User: The target is ribonuclease P protein component 1 from Archaea, part of the enzyme that trims precursor tRNAs. The binder is an antibody Fv.

Target sequence: MNPYLTDVIGTSVKIIKHSDSTIVGLEGRVVDERKNILTIETTRGERIVPKTSGILLIGDQEVILERMRLRPEDKMKKTRRKGRR

Starting Fv: VH: QVQLVQSGAEVKKPGASVKVSCKVSGYNFDDLSIHWVRQAPGKGLEWMGGFDPVRDKMIYAQKFQGRVTMTEDTSTDTAYMELSSLRSEDTAVYYCATEDIVSESLSHLDPWGQGTLVTVSS VL: QSVVTQPPSVSAAPGQKVTISCSGSSSNIGWLYVSWYQQLPGTAPKLLIYDDNKRPSGIPDRFSGSKSGTSATLGITGLQTGDEADYYCGTDDFILDEFVFGGGTKLTVL

Folding the sequences together gives this model.
């Protein structure tokens, strides 16, 4: 999957780098995604993870959290025809 | 280069609705999130709502939920804000403003429309 | 009041420096980008600073932005009478799920 083109709800993830050191190593399943956050369900409950300086691991794919706030031009073209009416 | 031109001033009675338009030119409309911001006389800026491209839907400030509807017509590159059940405290200048959602810069509004004064008086 | 607060007014003489603060929380300024807006009397707001500290084209470098913790600061050096305006900070808030403005700061150049 391309996490920059579609949301990542339902995927299993791990935070491998983050400017908030208390969430480095956090693992779980993404249950919500918004412009600025991911919500990750862990064995200890839900955690809100800001899409700031950090790296998210999805399978073996490293994903730059800050770039998940942006909508690449290709994603906008593919998803936009159904919104905003 | 990007221009936002808004509809003219309106005078409304309490209980009525108003629909303000914002025509965008000079940029690809689909690459923008349109936001609406109002400013009561002598008061500060108040965000009303805008488009969230991750969720692909309009998000409204809680204060206006249930009274505001924001729509777009992509055939004319025009955004609309409709506010219903008007009260005297809704008297304000209403602005549209844009966020570029395909660039590497986030969460800022540039440019702004010229503003539309809506006066609600009995 | 706004979840992001600014002093209601500041003043300084021409040629001097002023700073305008913008105090928020971890759900906004702490983790998300801050922008600053100038509103001259009778006009629409204009973007001065984005991404905490970057200037759009056409904004002189005497306008600067910085952020520490949950507070952001707009700095203006070489004050001119034309800088008399209202200044607003703005940021997303991921708990409220809204964009929020500070209450605004009136700058007077004496």
């Amino acid at each position: 999957m391309n996490p920059y083109l579609t949301d990542v709800i339902g995927t299993s993830v791990k935070i491998i780098k983050h400017s908030d050191s208390t969430i480095v190593g956090l693992e779980g399943r993404v249950v919500d995604e918004r412009k600025n956050i991911l919500t990750i369900e862990t064995t200890r409950g839900e955690r809100i993870v800001p899409k700031t300086s950090g790296i998210l691991l999805i399978g073996d794919q490293e994903v730059i959290l800050e770039r998940m706030r942006l909508r690449p031009e290709d994603k906008m073209k593919k998803t936009r025809r159904k919104g905003r009416r | 280069q990007v221009q936002l031109v808004q509809s003219g001033a309106e005078v409304k009675k309490p209980g009525a609705s108003v629909k303000v338009s914002c025509k965008v030119s000079g940029y690809n409309f689909d690459d923008l999130s349109i936001h609406w911001v109002r400013q009561a006389p002598g008061k500060g800026l108040e965000w009303m709502g805008g488009f969230d491209p991750v969720r692909d839907k309009m998000i409204y400030a809680q204060k206006f939920q249930g009274r505001v509807t924001m729509t777009e017509d992509t055939s004319t590159d025009t955004a609309y804000m409709e506010l219903s059940s008007l009260r005297s405290e809704d008297t304000a200048v209403y602005y549209c403003a844009t966020e570029d959602i395909v660039s590497e810069s986030l969460s800022h509004l540039d440019p702004w429309g010229q503003g539309t004064l809506v006066t609600v008086s009995s | 009041q706004s979840v992001v607060t600014q002093p209601p007014s500041v003043s300084a003489a021409p040629g001097q420096k002023v700073t305008i603060s913008c105090s928020g929380s971890s759900s906004n300024i702490g983790w998300l980008y801050v922008s600053w807006y100038q509103q001259l009397p009778g006009t629409a707001p204009k973007l001065l600073i984005y991404d905490d500290n970057k200037r759009p084209s056409g904004i002189p470098d005497r306008f600067s932005g910085s952020k520490s913790g949950t507070s952001a600061t707009l700095g203006i050096t070489g004050l001119q009478t034309g800088d008399e305006a209202d200044y607003y900070c703005g940021t997303d808030d991921f708990i409220l799920d809204e964009f929020v403005f500070g209450g605004g700061t009136k700058l007077t150049v004496l």

Where is the site?

Model: It takes in target E33 through I37, a patch around S19, D20, I48 and P50, and a helix and loop running from E66 to E73. Antibody residues carry a VH or VL label, and unlabelled residues are the target's. Numbering is sequential along each chain and follows no antibody scheme. All structures and binding outcomes here are computed predictions, not measurements.

User: The first round is VH P53→S + VH I101→K. VH P53, in CDR-H2, grazes R71 and M76. VH I101, in CDR-H3, rests on M76 and forms a backbone-to-backbone hydrogen bond with R71. What's the binding verdict?

Model: Favorable: stronger predicted binding. The serine lies against R71. The lysine keeps the backbone bond but sits near the similarly charged R85, and a salt bridge from framework VH E72 to R84 disappears. These contacts don't explain the gain. This variant becomes the parent sequence, on which new mutations are made and against which they are judged.

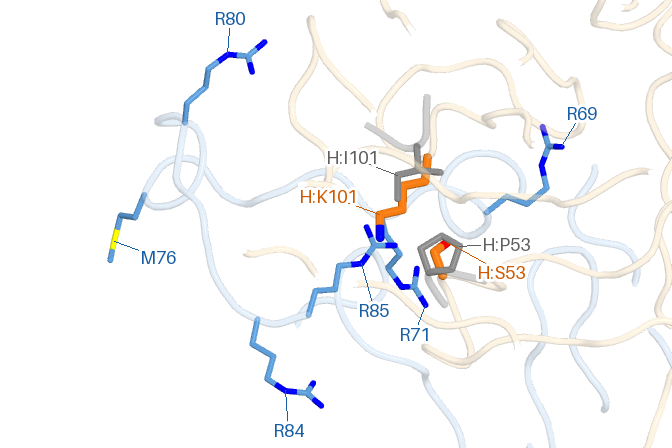
VH P53→S + VH I101→K near target R71, M76 and R85, with old side chains gray, new ones orange and target residues blue. Only one of the repeated predictions is pictured each time, with dashes for its possible hydrogen bonds; only those that persist from model to model count as bonds in the text.

User: VH S53→P restores proline where the serine lies against R71. Does this variant lose affinity?

Model: No, it gains predicted affinity. Proline also rests on R71, and its ring may steady the loop. This is the new parent sequence, and its only difference from the start is VH I101→K, so the lysine helps on its own.

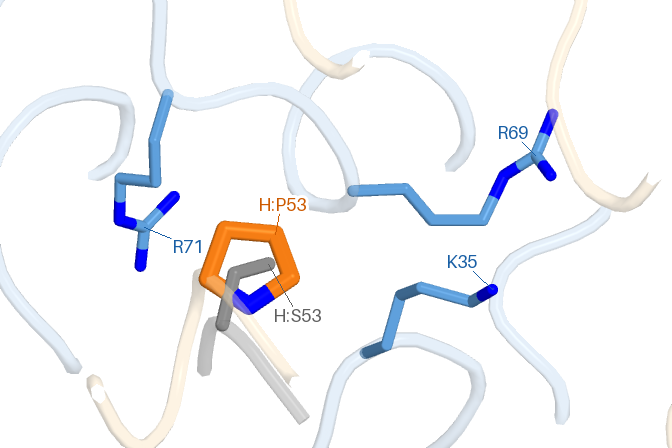
VH S53→P beside target K35, R69 and R71.

User: VH D52, in CDR-H2, touches K35 and hydrogen-bonds to its backbone. VL D92, in CDR-L3, has a salt bridge with K35 and a hydrogen bond to N36. True or false: VH D52→Y + VL D92→E would cost some binding.

Model: True, much of the predicted binding is lost, and no reliable bound arrangement emerges. Both replacements are larger and may disrupt the polar fit around K35, though neither is tested alone.

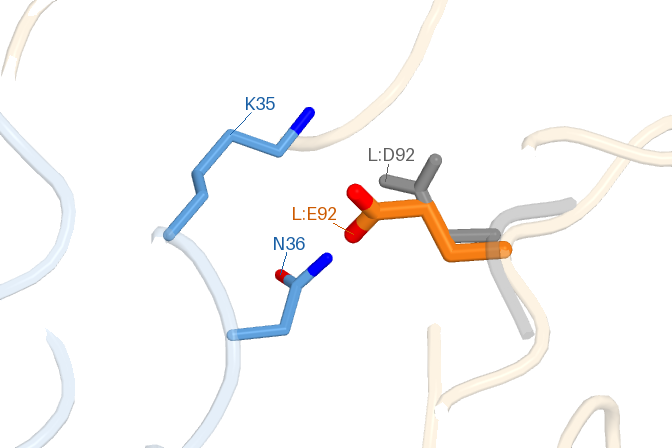
VL D92→E, laid onto the earlier design's pose, with target K35 and N36.

User: VH R55, in CDR-H2, lies against R34 although both are positive. What's the verdict on VH R55→S?

Model: Unfavorable: far weaker modelled binding. Serine finds no lasting contact and the Fv shifts, gaining contacts elsewhere but losing the backbone bond between VH K101 and R71. Arginine's long side chain probably gives more in packing than it costs in repulsion.

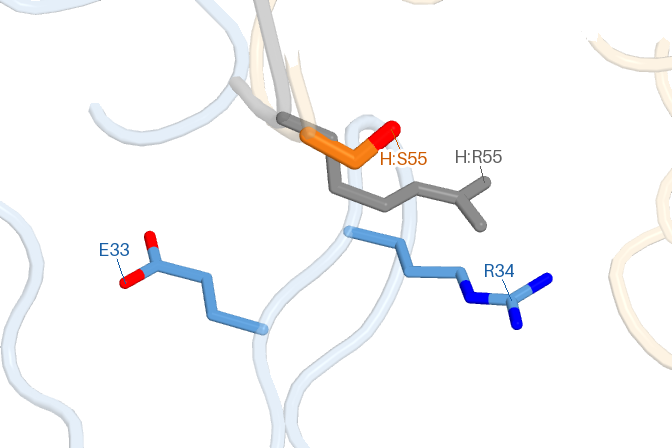
VH R55→S beside target E33 and R34.

User: Also in CDR-H2, VH D56 has no stable contact and VH M58 just brushes R85. Does VH D56→Y + VH M58→D lose affinity?

Model: No, predicted affinity is preserved. The tyrosine meets R81 and the aspartate forms a salt bridge with R85. Both partners lie in the target's C-terminal tail, which may be too mobile to reward them. The parent sequence stays.

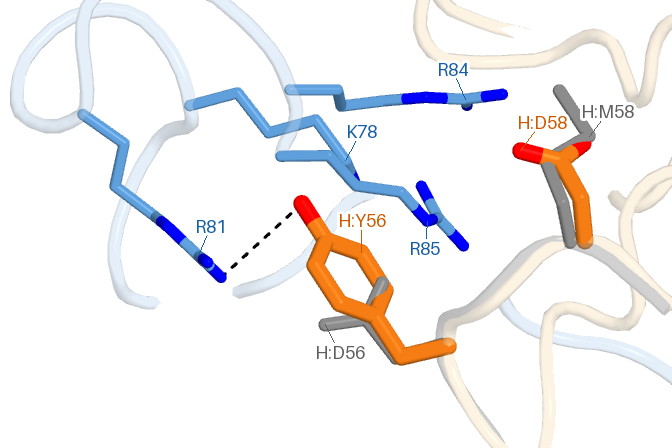
VH D56→Y + VH M58→D near target R81, R84 and R85.

User: VH V54, in the same loop, nestles among E33, R34, K35, R69 and R71. True or false: VH V54→W would cost some binding.

Model: True, computed binding drops sharply. Tryptophan reaches most of the same residues, but the Fv moves, VH D52 lets go of K35, and VH P53 leaves R71. The large ring seems to pry its neighbors away.

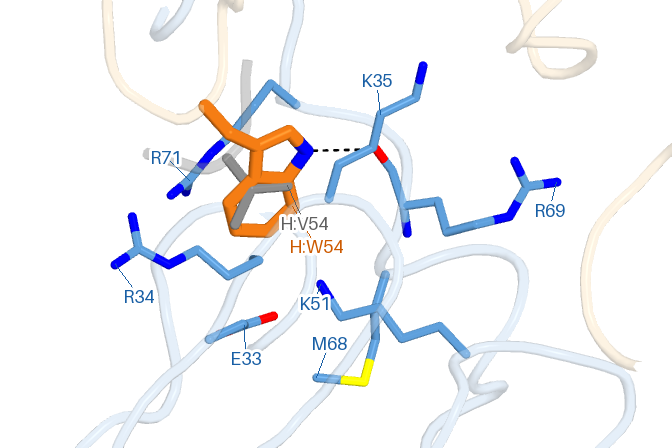
VH V54→W among target E33, R34, K35, R69 and R71.

User: VH K101 has its backbone bond to R71 and sits near R85. What's the verdict on VH K101→V?

Model: Unfavorable: far weaker predicted binding. Valine keeps that bond and touches M76, as the original isoleucine does. The Fv repositions, gaining contacts with T79 and R80 while VH D52 loses K35 and VH V102 loses P72. Lysine outperforms both branched hydrophobic residues here, perhaps by favoring a better overall seating.

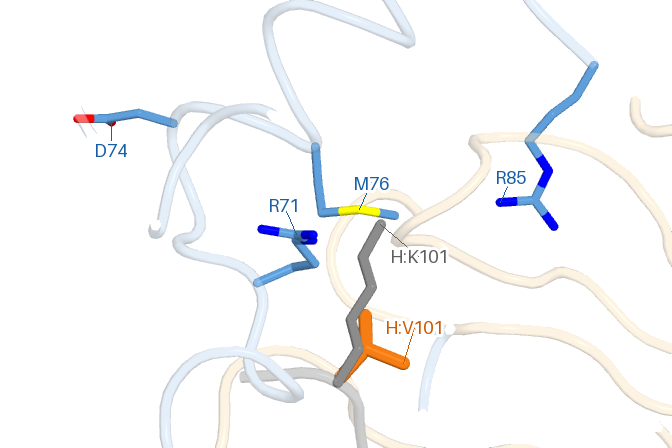
VH K101→V near target R71, M76 and R85.

User: VH D31, in CDR-H1, skims K75, while VH K57, in CDR-H2, has no regular partner. Does VH D31→E + VH K57→F lose affinity?

Model: Yes, predicted affinity is lost. The pose changes, with the glutamate only brushing K78 and the phenylalanine only brushing R85. Such faint contacts don't reveal which mutation is responsible.

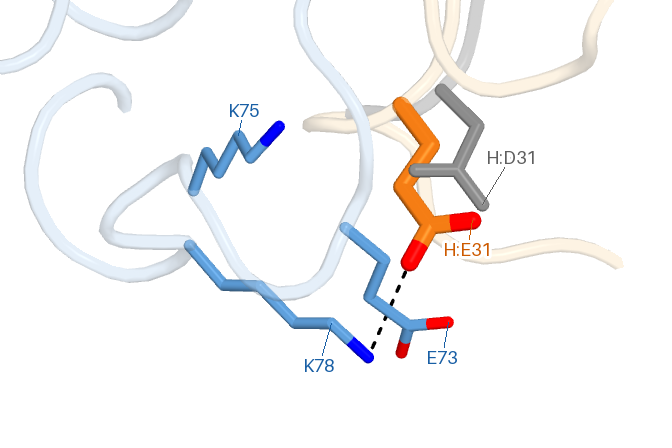
VH D31→E near target E73, K75 and K78.

User: VH E99, in CDR-H3, forms a salt bridge with K35, and VH K57 again starts without a partner. True or false: VH K57→F + VH E99→Y would cost some binding.

Model: True, the expected loss is large, and the Fv cannot be placed with confidence. Removing a negative charge beside K35 is a plausible cause, but the phenylalanine may contribute too.

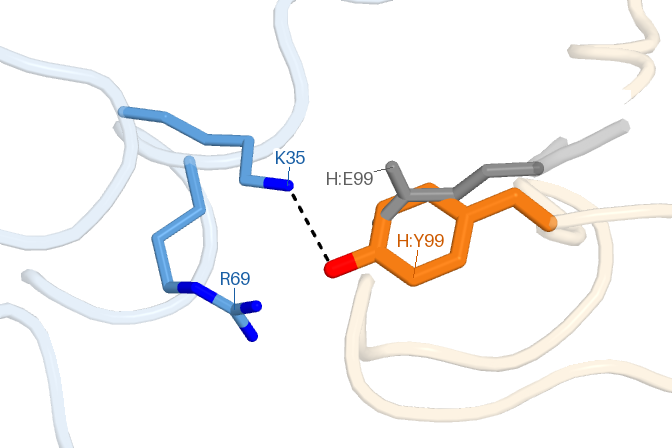
VH E99→Y with target K35 and R69.

User: VH V102, in CDR-H3, rests on P72, and VL L96, in CDR-L3, makes no consistent contact. What's the verdict on VH V102→E + VL L96→K?

Model: Indifferent: no real change in predicted binding. The glutamate still touches P72 and adds a hydrogen bond to the backbone of E73, but repulsion from that residue's side chain may cancel the benefit. The lysine finds no partner. Neither mutation is kept.

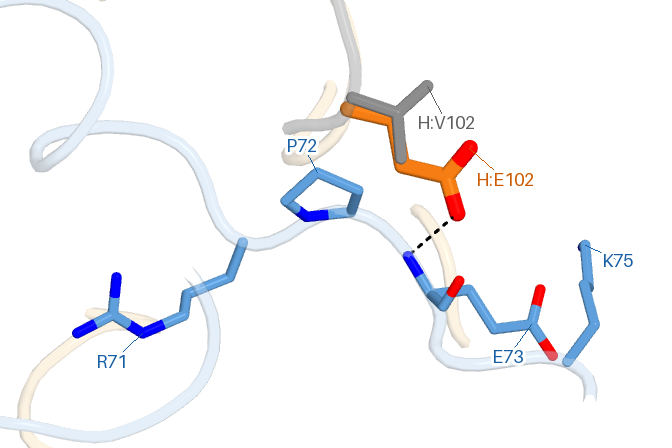
VH V102→E beside target P72 and E73.

User: In CDR-L1, VL L32 leans on N36, while VL Y33 hydrogen-bonds to E66 and lies against R69. Does VL L32→I + VL Y33→H lose affinity?

Model: Yes, modelled affinity falls steeply. The isoleucine merely grazes R69, the histidine hardly reaches E66, and neighboring VL W31 loses S19. Histidine may be too short to replace tyrosine's hydrogen bond, and isoleucine's branching may fit poorly against N36. This round cannot separate the two effects.

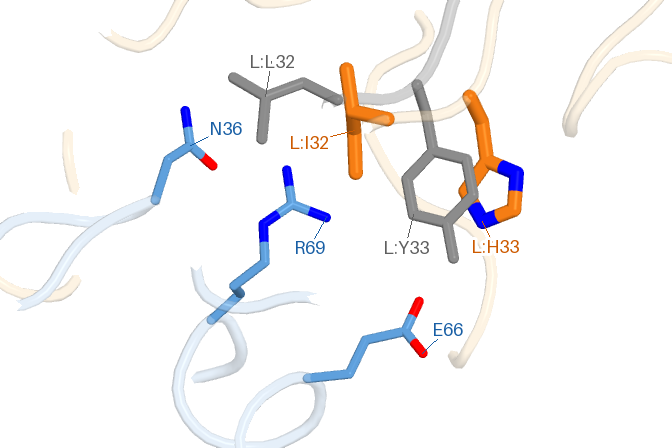
VL L32→I + VL Y33→H with target N36, E66 and R69.

User: VH V54→G removes the side chain sitting among E33, R34, K35, R69 and R71. True or false: it would cost some binding.

Model: True, predicted binding is far weaker, with no dependable pose. Glycine probably leaves a gap and loosens the loop. Together with the tryptophan result, this suggests that the spot needs a medium-sized side chain.

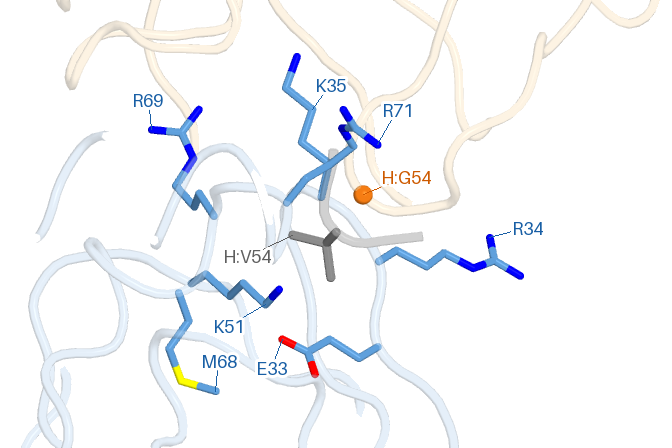
VH V54→G with target E33, R34, K35, R69 and R71.

User: VH L106, in CDR-H3, touches R69 and L70. What's the verdict on VH L106→V?

Model: Favorable: stronger computed binding. Valine keeps R69 and gives up L70. A compact side chain may settle more easily there, though the contacts alone don't account for the gain. The mutation joins VH I101→K in the parent sequence.

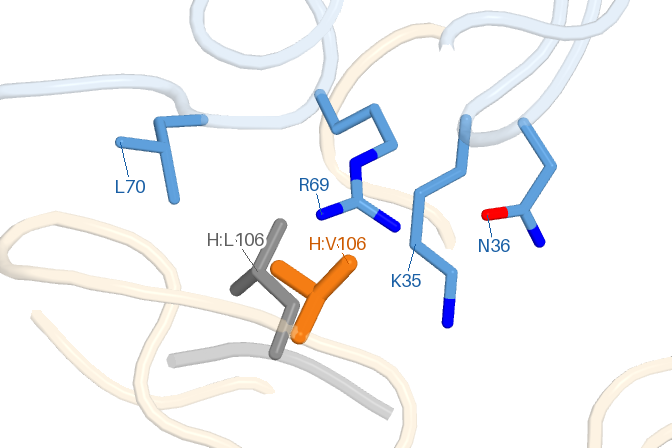
VH L106→V near target K35, N36, R69 and L70.

User: VH V54 now touches E33, R34, K35 and R71, and VH V106 touches R69. Does VH V54→I + VH V106→P lose affinity?

Model: No, expected affinity holds about level. Isoleucine adds R69 and proline adds L70, without a net benefit. This fits a tolerance for medium aliphatic residues at VH position 54, although the mutations could offset each other. The parent sequence keeps both valines.

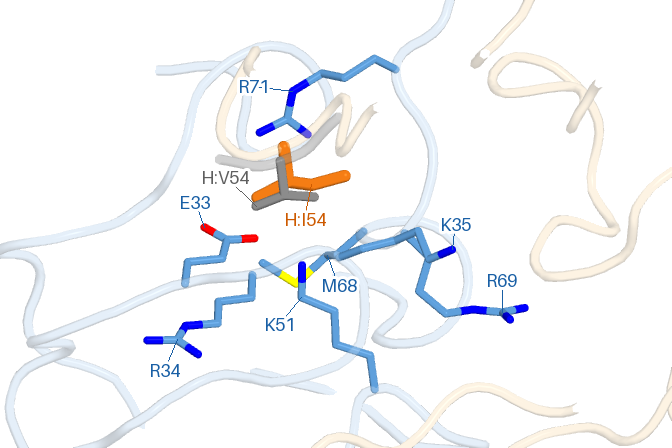
VH V54→I among target E33, R34, K35, R69 and R71.

User: VL W31, in CDR-L1, covers S19, D20 and P50. True or false: VL W31→Y would cost some binding.

Model: False; predicted binding is retained. Tyrosine leaves S19 but still covers D20 and P50, adding a hydrogen bond to D20 and another from its backbone to T52. Polar contacts may compensate for the smaller ring. The parent sequence keeps tryptophan.

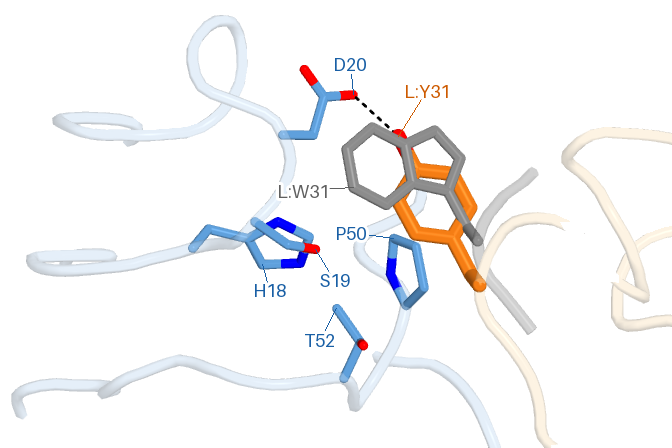
VL W31→Y beside target S19, D20, P50 and T52.

User: VH E104, in CDR-H3, has only a glancing contact with L70. What's the verdict on VH E104→Q?

Model: Indifferent: modelled binding is about the same. Glutamine touches L70 just as lightly, while VH T74 gains a hydrogen bond to the backbone of R81. The charge at this peripheral position seems to matter little, and the mutation is not carried forward.

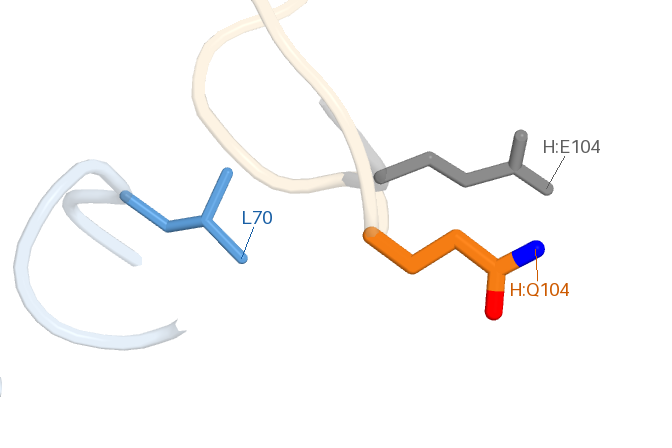
VH E104→Q beside target L70.

User: Which design is best overall?

Model: It is the starting Fv with VH I101→K + VH L106→V. Its predicted binding is far better than the start's, and its interface is modelled with confidence.

Final Fv: VH: QVQLVQSGAEVKKPGASVKVSCKVSGYNFDDLSIHWVRQAPGKGLEWMGGFDPVRDKMIYAQKFQGRVTMTEDTSTDTAYMELSSLRSEDTAVYYCATEDKVSESVSHLDPWGQGTLVTVSS VL: QSVVTQPPSVSAAPGQKVTISCSGSSSNIGWLYVSWYQQLPGTAPKLLIYDDNKRPSGIPDRFSGSKSGTSATLGITGLQTGDEADYYCGTDDFILDEFVFGGGTKLTVL

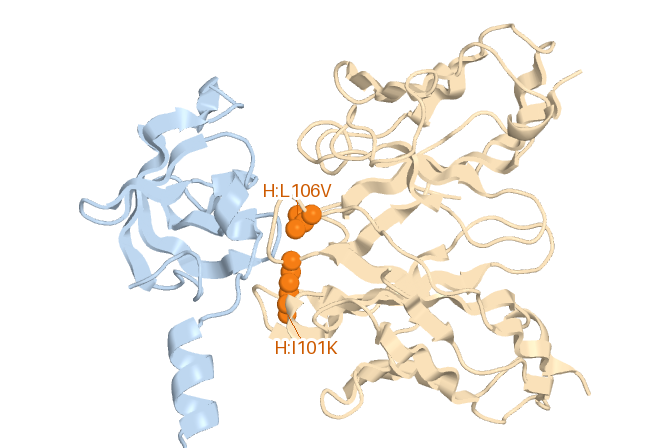
The whole final complex, with the target pale blue, the binder pale orange and the side chains that differ from the start as orange spheres.

User: What does this target want from a binder?

Model: The predictions favor an acidic cluster around K35, with salt bridges from VH E99 and VL D92 and a hydrogen bond from VH D52 to its backbone. Beside that, they favor a medium aliphatic residue at VH position 54, proline over serine at VH 53, and arginine over serine at VH 55 against R34, which also pairs with VL D97.

Along R69 to P72, they favor lysine at VH 101, whose backbone bonds to R71, and valine over leucine at VH 106. In CDR-L1, they support keeping VL L32 against N36 and VL Y33 bonded to E66, with either tryptophan or tyrosine at VL 31. VL F94 covers the hydrophobic I37, I48 and P50, although no round tests it.

They argue against very large or very small residues at VH 54, branched hydrophobic residues at VH 101, and replacing the acids around K35, though that warning rests on paired mutations. Extra contacts with the target's basic tail bring no predicted gain in binding.